The starting design is a 122-residue nanobody set against RelE, the mRNA-degrading toxin of an actinomycete RelBE toxin-antitoxin system.

Target sequence: MSTPEHGHDEEQRQPYTLTLRRPARRALAEELPLEAAIAVGELLSGDLLTSPRRVGKRLYPPLDHLYSARRGEYRILYEINDHTRTVTVASIRHRRDAYHT

Starting nanobody: QLQLVESGGGLVQPGGSLRLSCEASGFSYRIFPAGWYRQAPGKQRELVAFILLSGRSTYADSVKGRFTISRDNAKNTVYLQMNSLRPEDTAIYYCATLLEDIDNPGTLGRYWGKGTPVTVSS

Predicted complex (target, then binder):
Amino acid sequence: MSTPEHGHDEEQRQPYTLTLRRPARRALAEELPLEAAIAVGELLSGDLLTSPRRVGKRLYPPLDHLYSARRGEYRILYEINDHTRTVTVASIRHRRDAYHT
Amino acid sequence: QLQLVESGGGLVQPGGSLRLSCEASGFSYRIFPAGWYRQAPGKQRELVAFILLSGRSTYADSVKGRFTISRDNAKNTVYLQMNSLRPEDTAIYYCATLLEDIDNPGTLGRYWGKGTPVTVSS
Repeated sequence: MSTPEHGHDEEQRQPYTLTLRRPARRALAEELPLEAAIAVGELLSGDLLTSPRRVGKRLYPPLDHLYSARRGEYRILYEINDHTRTVTVASIRHRRDAYHT
Repeated sequence: QLQLVESGGGLVQPGGSLRLSCEASGFSYRIFPAGWYRQAPGKQRELVAFILLSGRSTYADSVKGRFTISRDNAKNTVYLQMNSLRPEDTAIYYCATLLEDIDNPGTLGRYWGKGTPVTVSS
């Protein structure tokens, strides 16, 4: 049973839980340039978890289970699971490197 | 209870020093990346210093050479050593971090401290 409507509109949904896959965890822990790590960390702890579909773009098939967002020169690939309310970040890579793989 | 607790602020004369501490309470979490931010009255909050889990760190231009961020992972604490303080350093200082669940690596939550006021004045 959910509340019917606008009583507390901005707080109707809880933020998603964040999980990093090993490549993304390693990038944030030690590999990113510091300015990128700051910008990515702010995305991961803020807008990504409140509005994951708005901050990124869904990829085309066969990768359409993934979303991509950008901060600076870095591309963040992630999945959204609405049943567990989890955003799983698969990778954080420089967009030139991701483009030339 | 999981909390970030800042300490070490206070009133100090210009040229003085303070050491701020930010400790994560709770044995099942560790501090991942962390930063110190400050907000002066009527100003926007700004990053002062930032440190990665690896220990790599960066500083705002206005504090380079005067402030040092460091971490003690065994104590789950991040520090900001502030030397040669100036009146323009007067602000409320906030610790912000991503806390990682030790039992589920990669699972993170964002936390902000309540803030610790620093006043640099004659």

All structures and outcomes here are computed predictions, not measurements. Numbering runs sequentially along each chain, without an antibody scheme.

In the binder's CDR1, F32 lies against target R25, L28 and A29. CDR2 covers target A29, E30, L34 and I38. In CDR3, E100 forms a salt bridge with target R25, L98 and R110 meet target S45, and the backbone pairs with a target strand at L18 and L20. Each round alters the working design, the best binder so far.

## Round 1

True or false: R to I at position 30, with S to T at 57, raises predicted affinity. False; it falls.

Binder R30 sits near the like-charged target R25, and S57 only grazes target L34. Removing a repulsion looks helpful, but the variant cannot be placed reliably, so contacts do not explain the loss.

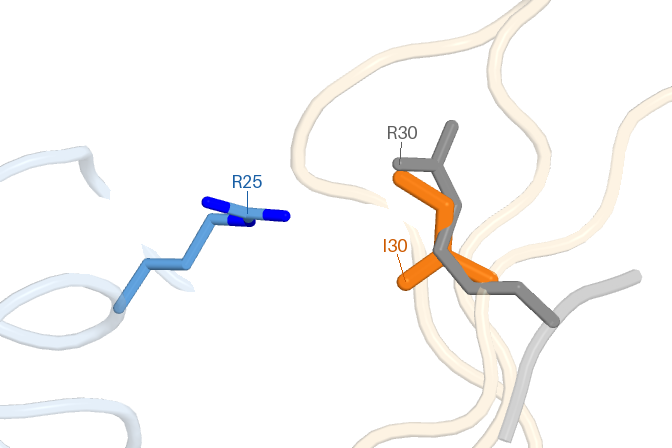
R to I at position 30 beside target R25, with the old side chain gray, the new orange and the target blue. Here and below, any dashes link polar atoms that lie close in one sampled model; the text counts only contacts that most of the models share.

## Round 2

Would S to N at position 28, with L to F at 98, weaken or strengthen predicted binding? Strengthen it greatly, and both replacements enter the working design.

Position 28 has no steady target contact either way. Binder L98 touches target S45, while F98 also reaches G41. A ring may fill the space that glycine leaves on the helix, though the two replacements cannot be credited separately.

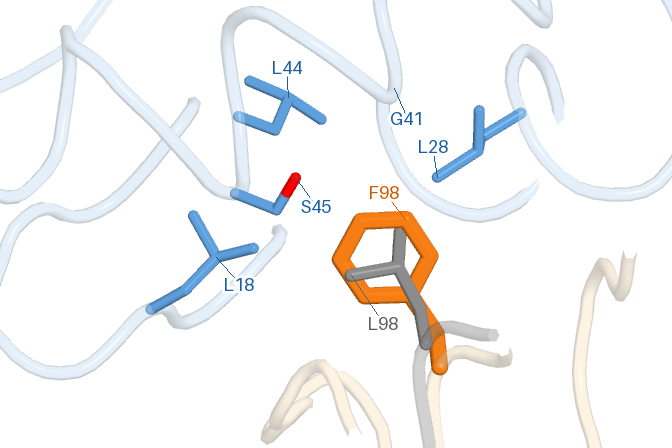
L to F at position 98, with target G41, L44 and S45.

## Round 3

Does L to I at position 108 make a better binder? No, a far poorer one is predicted.

I108 still touches target L18 and L20 but loses the backbone hydrogen bond to L18. Binder L53, S54 and R56 lose contacts too. Isoleucine branches nearer the backbone, which may disturb the strand pairing and shift the binder.

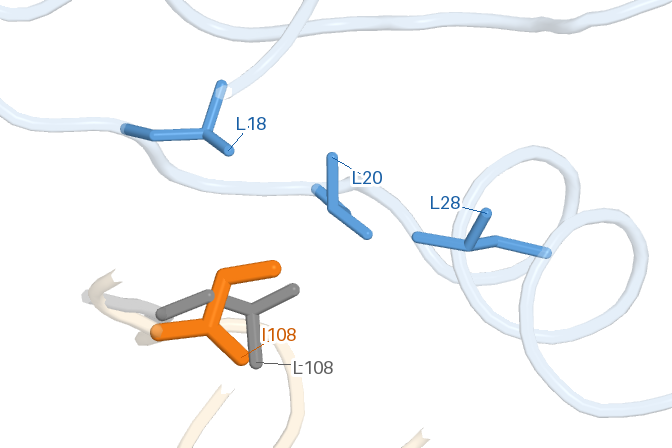
L to I at position 108, with target L18, L20 and L28.

## Round 4

With L to S at position 53 and F to K at 98, would the binder hold on more firmly? No, much less firmly in the prediction.

Binder L53 rests on target A29, their backbones hydrogen-bonded, while F98 covers target G41 and S45. The variant has no dependable placement. Shrinking one nonpolar side chain and putting a charge in place of another could each cost packing.

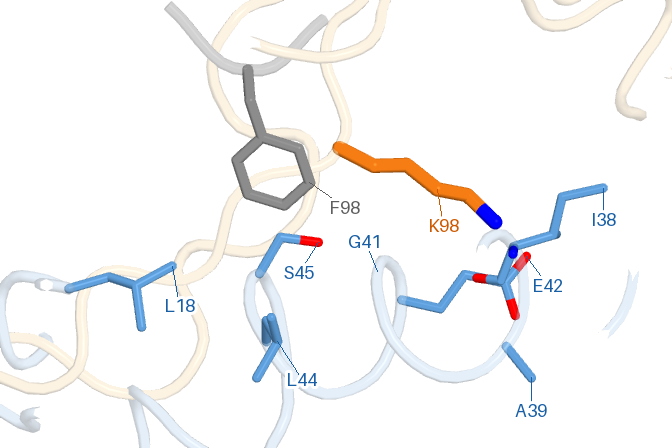
F to K at position 98, overlaid on the earlier pose, with target G41, L44 and S45.

## Round 5

Might F to I at position 32 be expected to weaken binding? Yes, poorer binding is expected.

Binder F32 spans target R25, L28 and A29, whereas I32 reaches only A29. Both are hydrophobic, so the ring's breadth probably matters here.

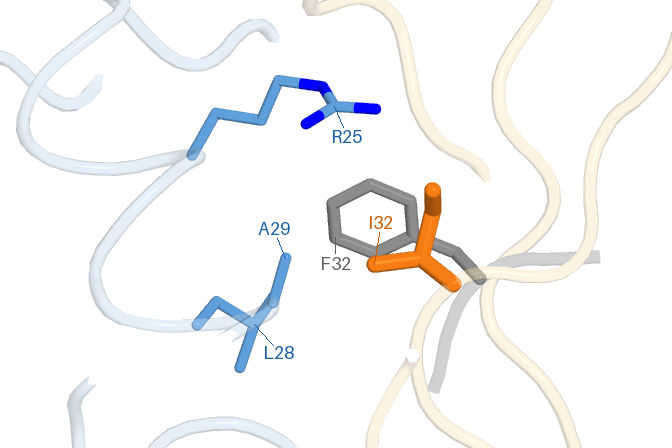
F to I at position 32, with target R25, L28 and A29.

## Round 6

True or false: L to I at position 53 boosts computed affinity. False; it goes down.

Leucine's packing and backbone hydrogen bond with target A29 give way to glancing contact with R25 and A29, and binder S54 leaves target E30. The side chains are equal in size, which points to shape as the cause.

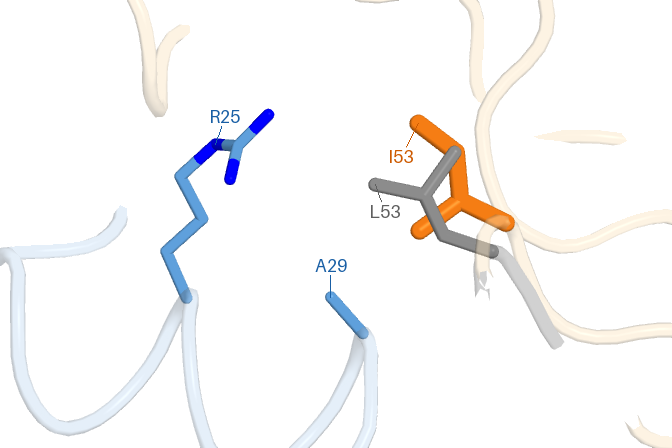
L to I at position 53, with target R25 and A29.

## Round 7

Would L to S at position 53, with S to T at 57, give weaker or stronger binding? Much weaker, the prediction says.

Its contacts are too uncertain to read. Serine may be too small to cover target A29 as leucine does, although the replacement at 57, near target L34, could also contribute.

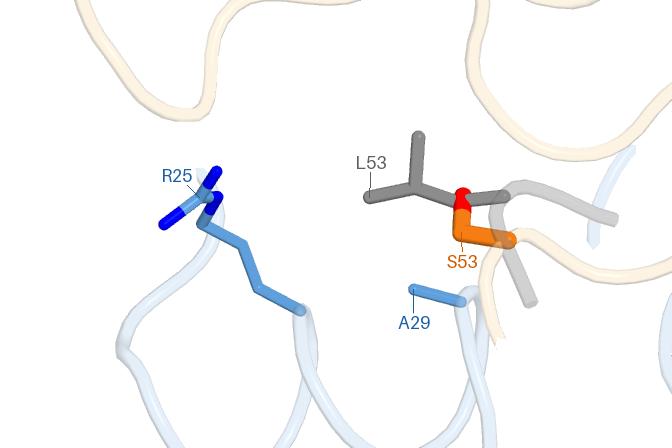
L to S at position 53, with target R25 and A29.

## Round 8

Is the binder better with F to M at position 50? No, it is predicted to be far poorer.

Binder F50 presses against target I38, and this replacement alone leaves the binding arrangement uncertain. Flexible methionine apparently cannot stand in for a flat, rigid ring.

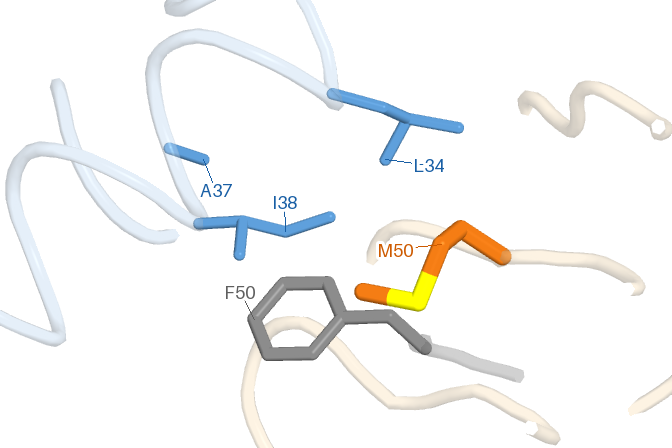
F to M at position 50, with target L34, A37 and I38.

## Round 9

Given F to V at position 50 and L to I at 108, would the grip be firmer? No, the modelled grip is far looser.

These positions normally meet target I38 and the L18 strand, respectively, but no trustworthy complex emerges. I108 is harmful alone, and valine probably lacks the reach of F50.

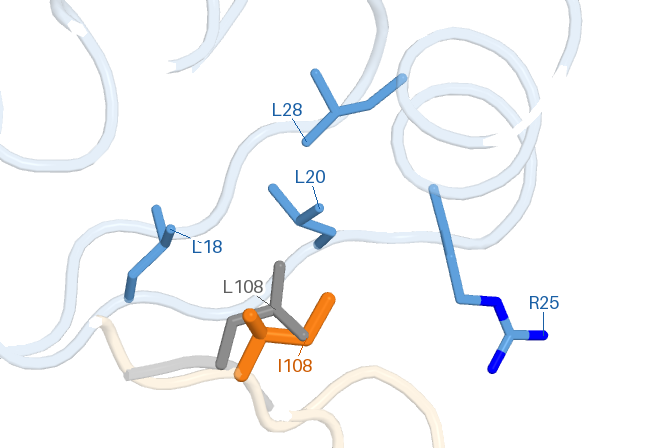
L to I at position 108, with target L18, L20, R25 and L28.

## Round 10

Might R to N at position 30, with F to R at 50, impair binding? Yes, much poorer binding is expected.

The variant's position on the target is unresolved. Any relief from removing the charge near target R25 is plausibly outweighed by putting a charge beside nonpolar target I38.

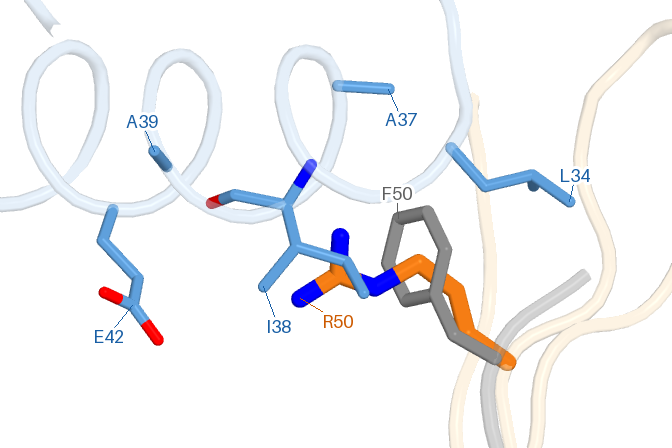
F to R at position 50, overlaid on the earlier pose, with target L34, I38 and E42.

## Round 11

True or false: S to N at position 54 increases predicted affinity. True, and N54 joins the working design.

Both residues lie against target E30, and serine's backbone hydrogen bond to target A29 is absent in this variant. The longer amide may suit the polar loop, but the contacts do not account for the gain.

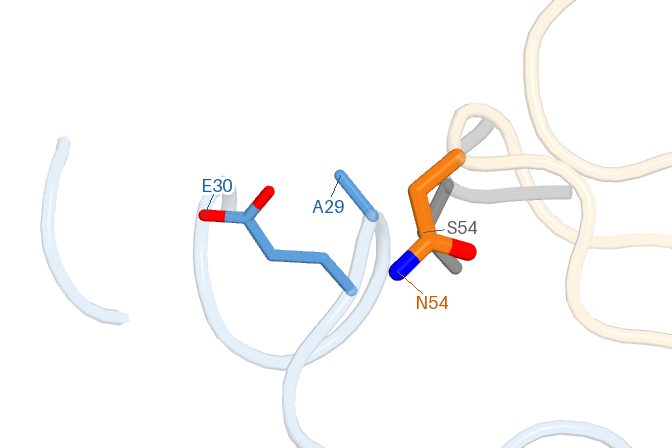
S to N at position 54, with target A29 and E30.

## Round 12

Would F to M at position 50, with T to W at 107, bind more weakly or more strongly? Far more weakly, as computed.

Binder T107 only brushes target L18 and T19, and without a reliable complex the fit of tryptophan is unknown. Losing the ring against target I38 may be enough, as in round 8.

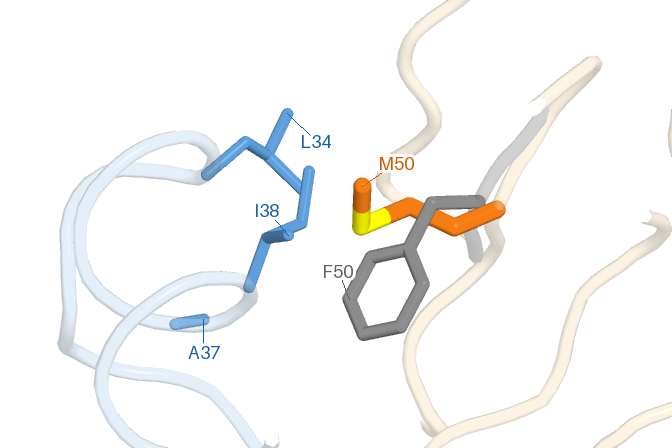
F to M at position 50, overlaid on the earlier pose, with target L34, A37 and I38.

## Round 13

Do L to S at position 53 and F to L at 98 improve on the working design? No, predicted binding is far poorer.

Binder L53 covers target A29, and F98 now touches target G41, L44 and S45. Smaller residues probably thin both patches, though the new contacts cannot be established.

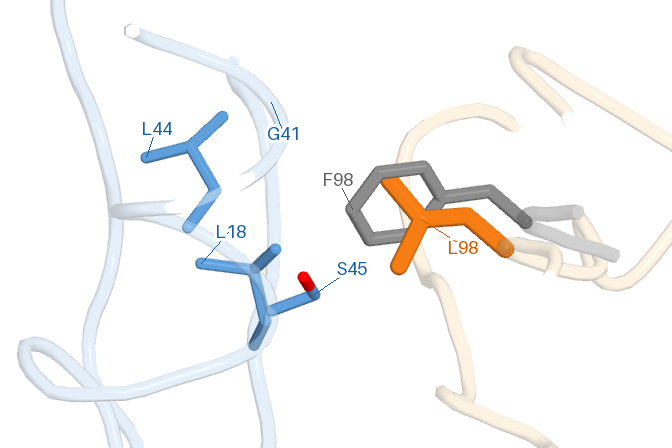
F to L at position 98, with target G41, L44 and S45.

## Round 14

With N to S at position 28 and S to T at 57, would the binder hold more tightly? No, a much looser hold is predicted.

Binder N28 has no consistent partner and S57 hardly reaches target L34, yet the variant finds no convincing placement. Contacts leave this unexplained, another reason not to credit round 2 to F98 alone.

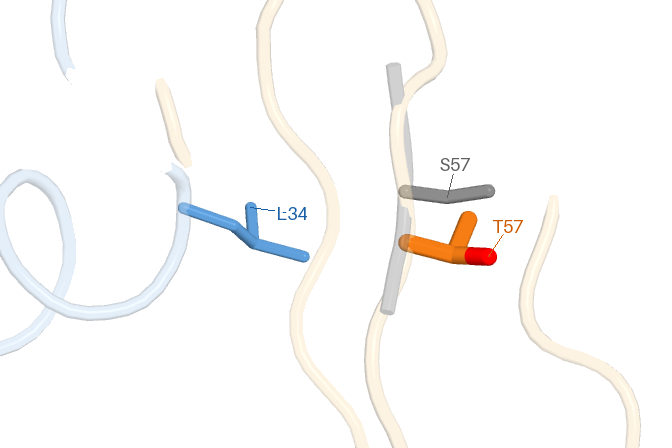
S to T at position 57, with target L34.

## Round 15

Might L to F at position 52, with N to Q at 54, bind more poorly? Yes, a large loss is expected.

Binder L52 touches target A29, E30 and L34, while F52 meets only A37. Q54 stays against target E30 and adds a hydrogen bond to it. That bond may not repay the lost packing, though neither replacement is tested alone.

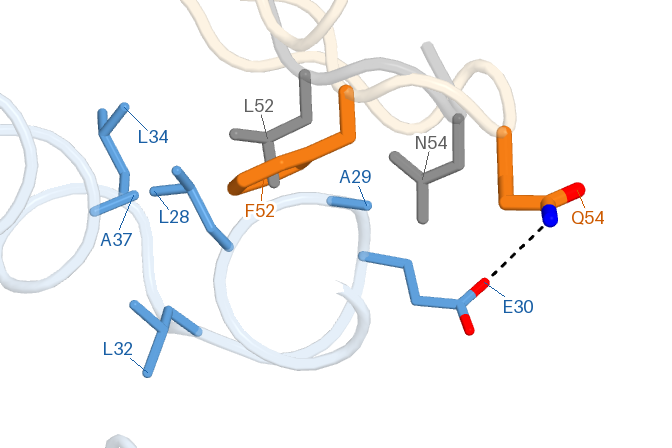
L to F at position 52 and N to Q at 54, with target A29, E30, L34 and A37.

## Round 16

True or false: P to N at position 33, with R to K at 110, raises modelled affinity. True, by a large margin, and the working design takes both.

Binder P33 simply rests on target L28, whereas N33 hydrogen-bonds to its backbone. K110 stays against target S45 but loses arginine's hydrogen bond, and binder L52 leaves target E30. The new bond at 33, which proline cannot donate, is a plausible source of the gain, but lysine may share the credit.

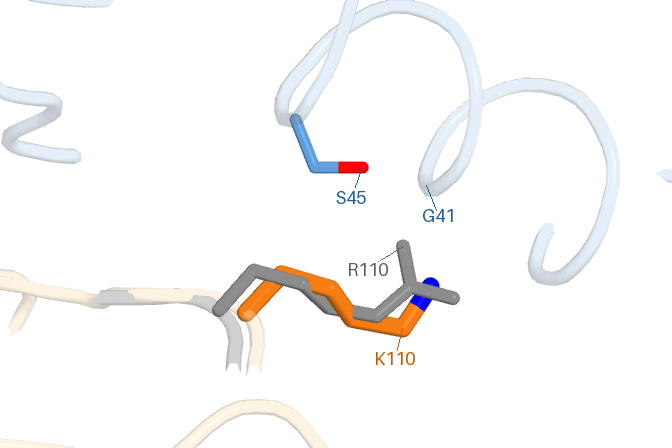
R to K at position 110, with target G41 and S45.

## Round 17

Would F to D at position 32, with G to F at 106, weaken or strengthen binding? Weaken it sharply, by prediction.

No clear binding arrangement remains. Aspartate might attract target R25 but removes the ring covering L28 and A29. Binder G106 pairs with the backbone of target L20, where a bulky side chain could interfere.

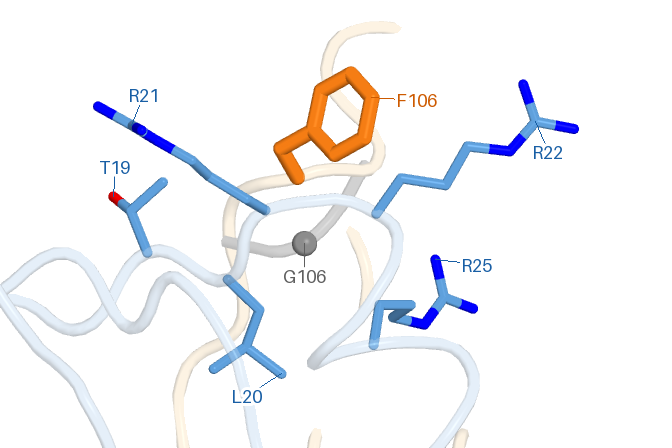
G to F at position 106, with target T19, L20, R21 and R22.

## Round 18

Is the binder better with L to V at position 52? No, the two are predicted to be on par, so L52 stays.

Both residues touch target A29 and L34, suggesting that a smaller aliphatic side chain suffices here.

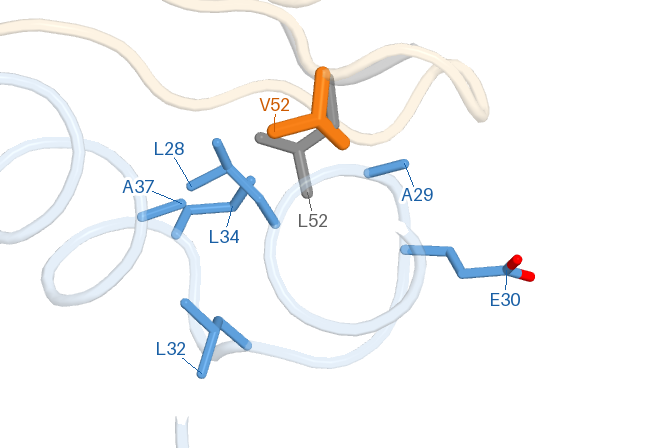
L to V at position 52, with target A29, E30 and L34.

## What the predictions favor

The best design comes from round 16 and is predicted to bind far better than the start. It carries S to N at positions 28 and 54, P to N at 33, L to F at 98 and R to K at 110.

Final nanobody: QLQLVESGGGLVQPGGSLRLSCEASGFNYRIFNAGWYRQAPGKQRELVAFILLNGRSTYADSVKGRFTISRDNAKNTVYLQMNSLRPEDTAIYYCATFLEDIDNPGTLGKYWGKGTPVTVSS

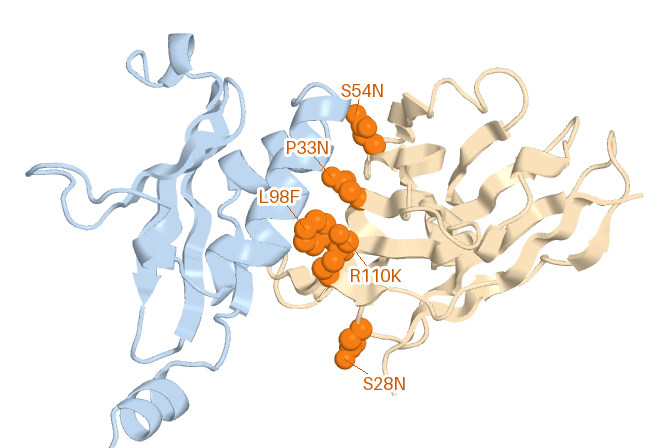
The final complex, with the target pale blue, the binder pale orange and side chains that differ from the start as orange spheres.

Against the target's helices, the predictions favor nonpolar side chains of particular shapes: phenylalanine at binder position 32 over target R25, L28 and A29, phenylalanine at 50 on target I38, and leucine at 53 on target A29. Position 52 accepts leucine or valine. Along the target strand, binder G106 and L108 supply backbone pairing, and T107 hydrogen-bonds to target T19.

Polar residues complete the interface. Asparagine is favored over serine at 54, while N28 with F98, and N33 with K110, are supported as pairs. Binder R56 bonds to the backbone of target E30 and L32, and E100 pairs with target R25, though neither binder residue is varied.

The predictions disfavor giving up the rings at 32 and 50, or swapping leucine for isoleucine at 53 or 108. Serine at 53, threonine at 57 and phenylalanine at 52 or 106 also warrant caution, although each appears only alongside another replacement.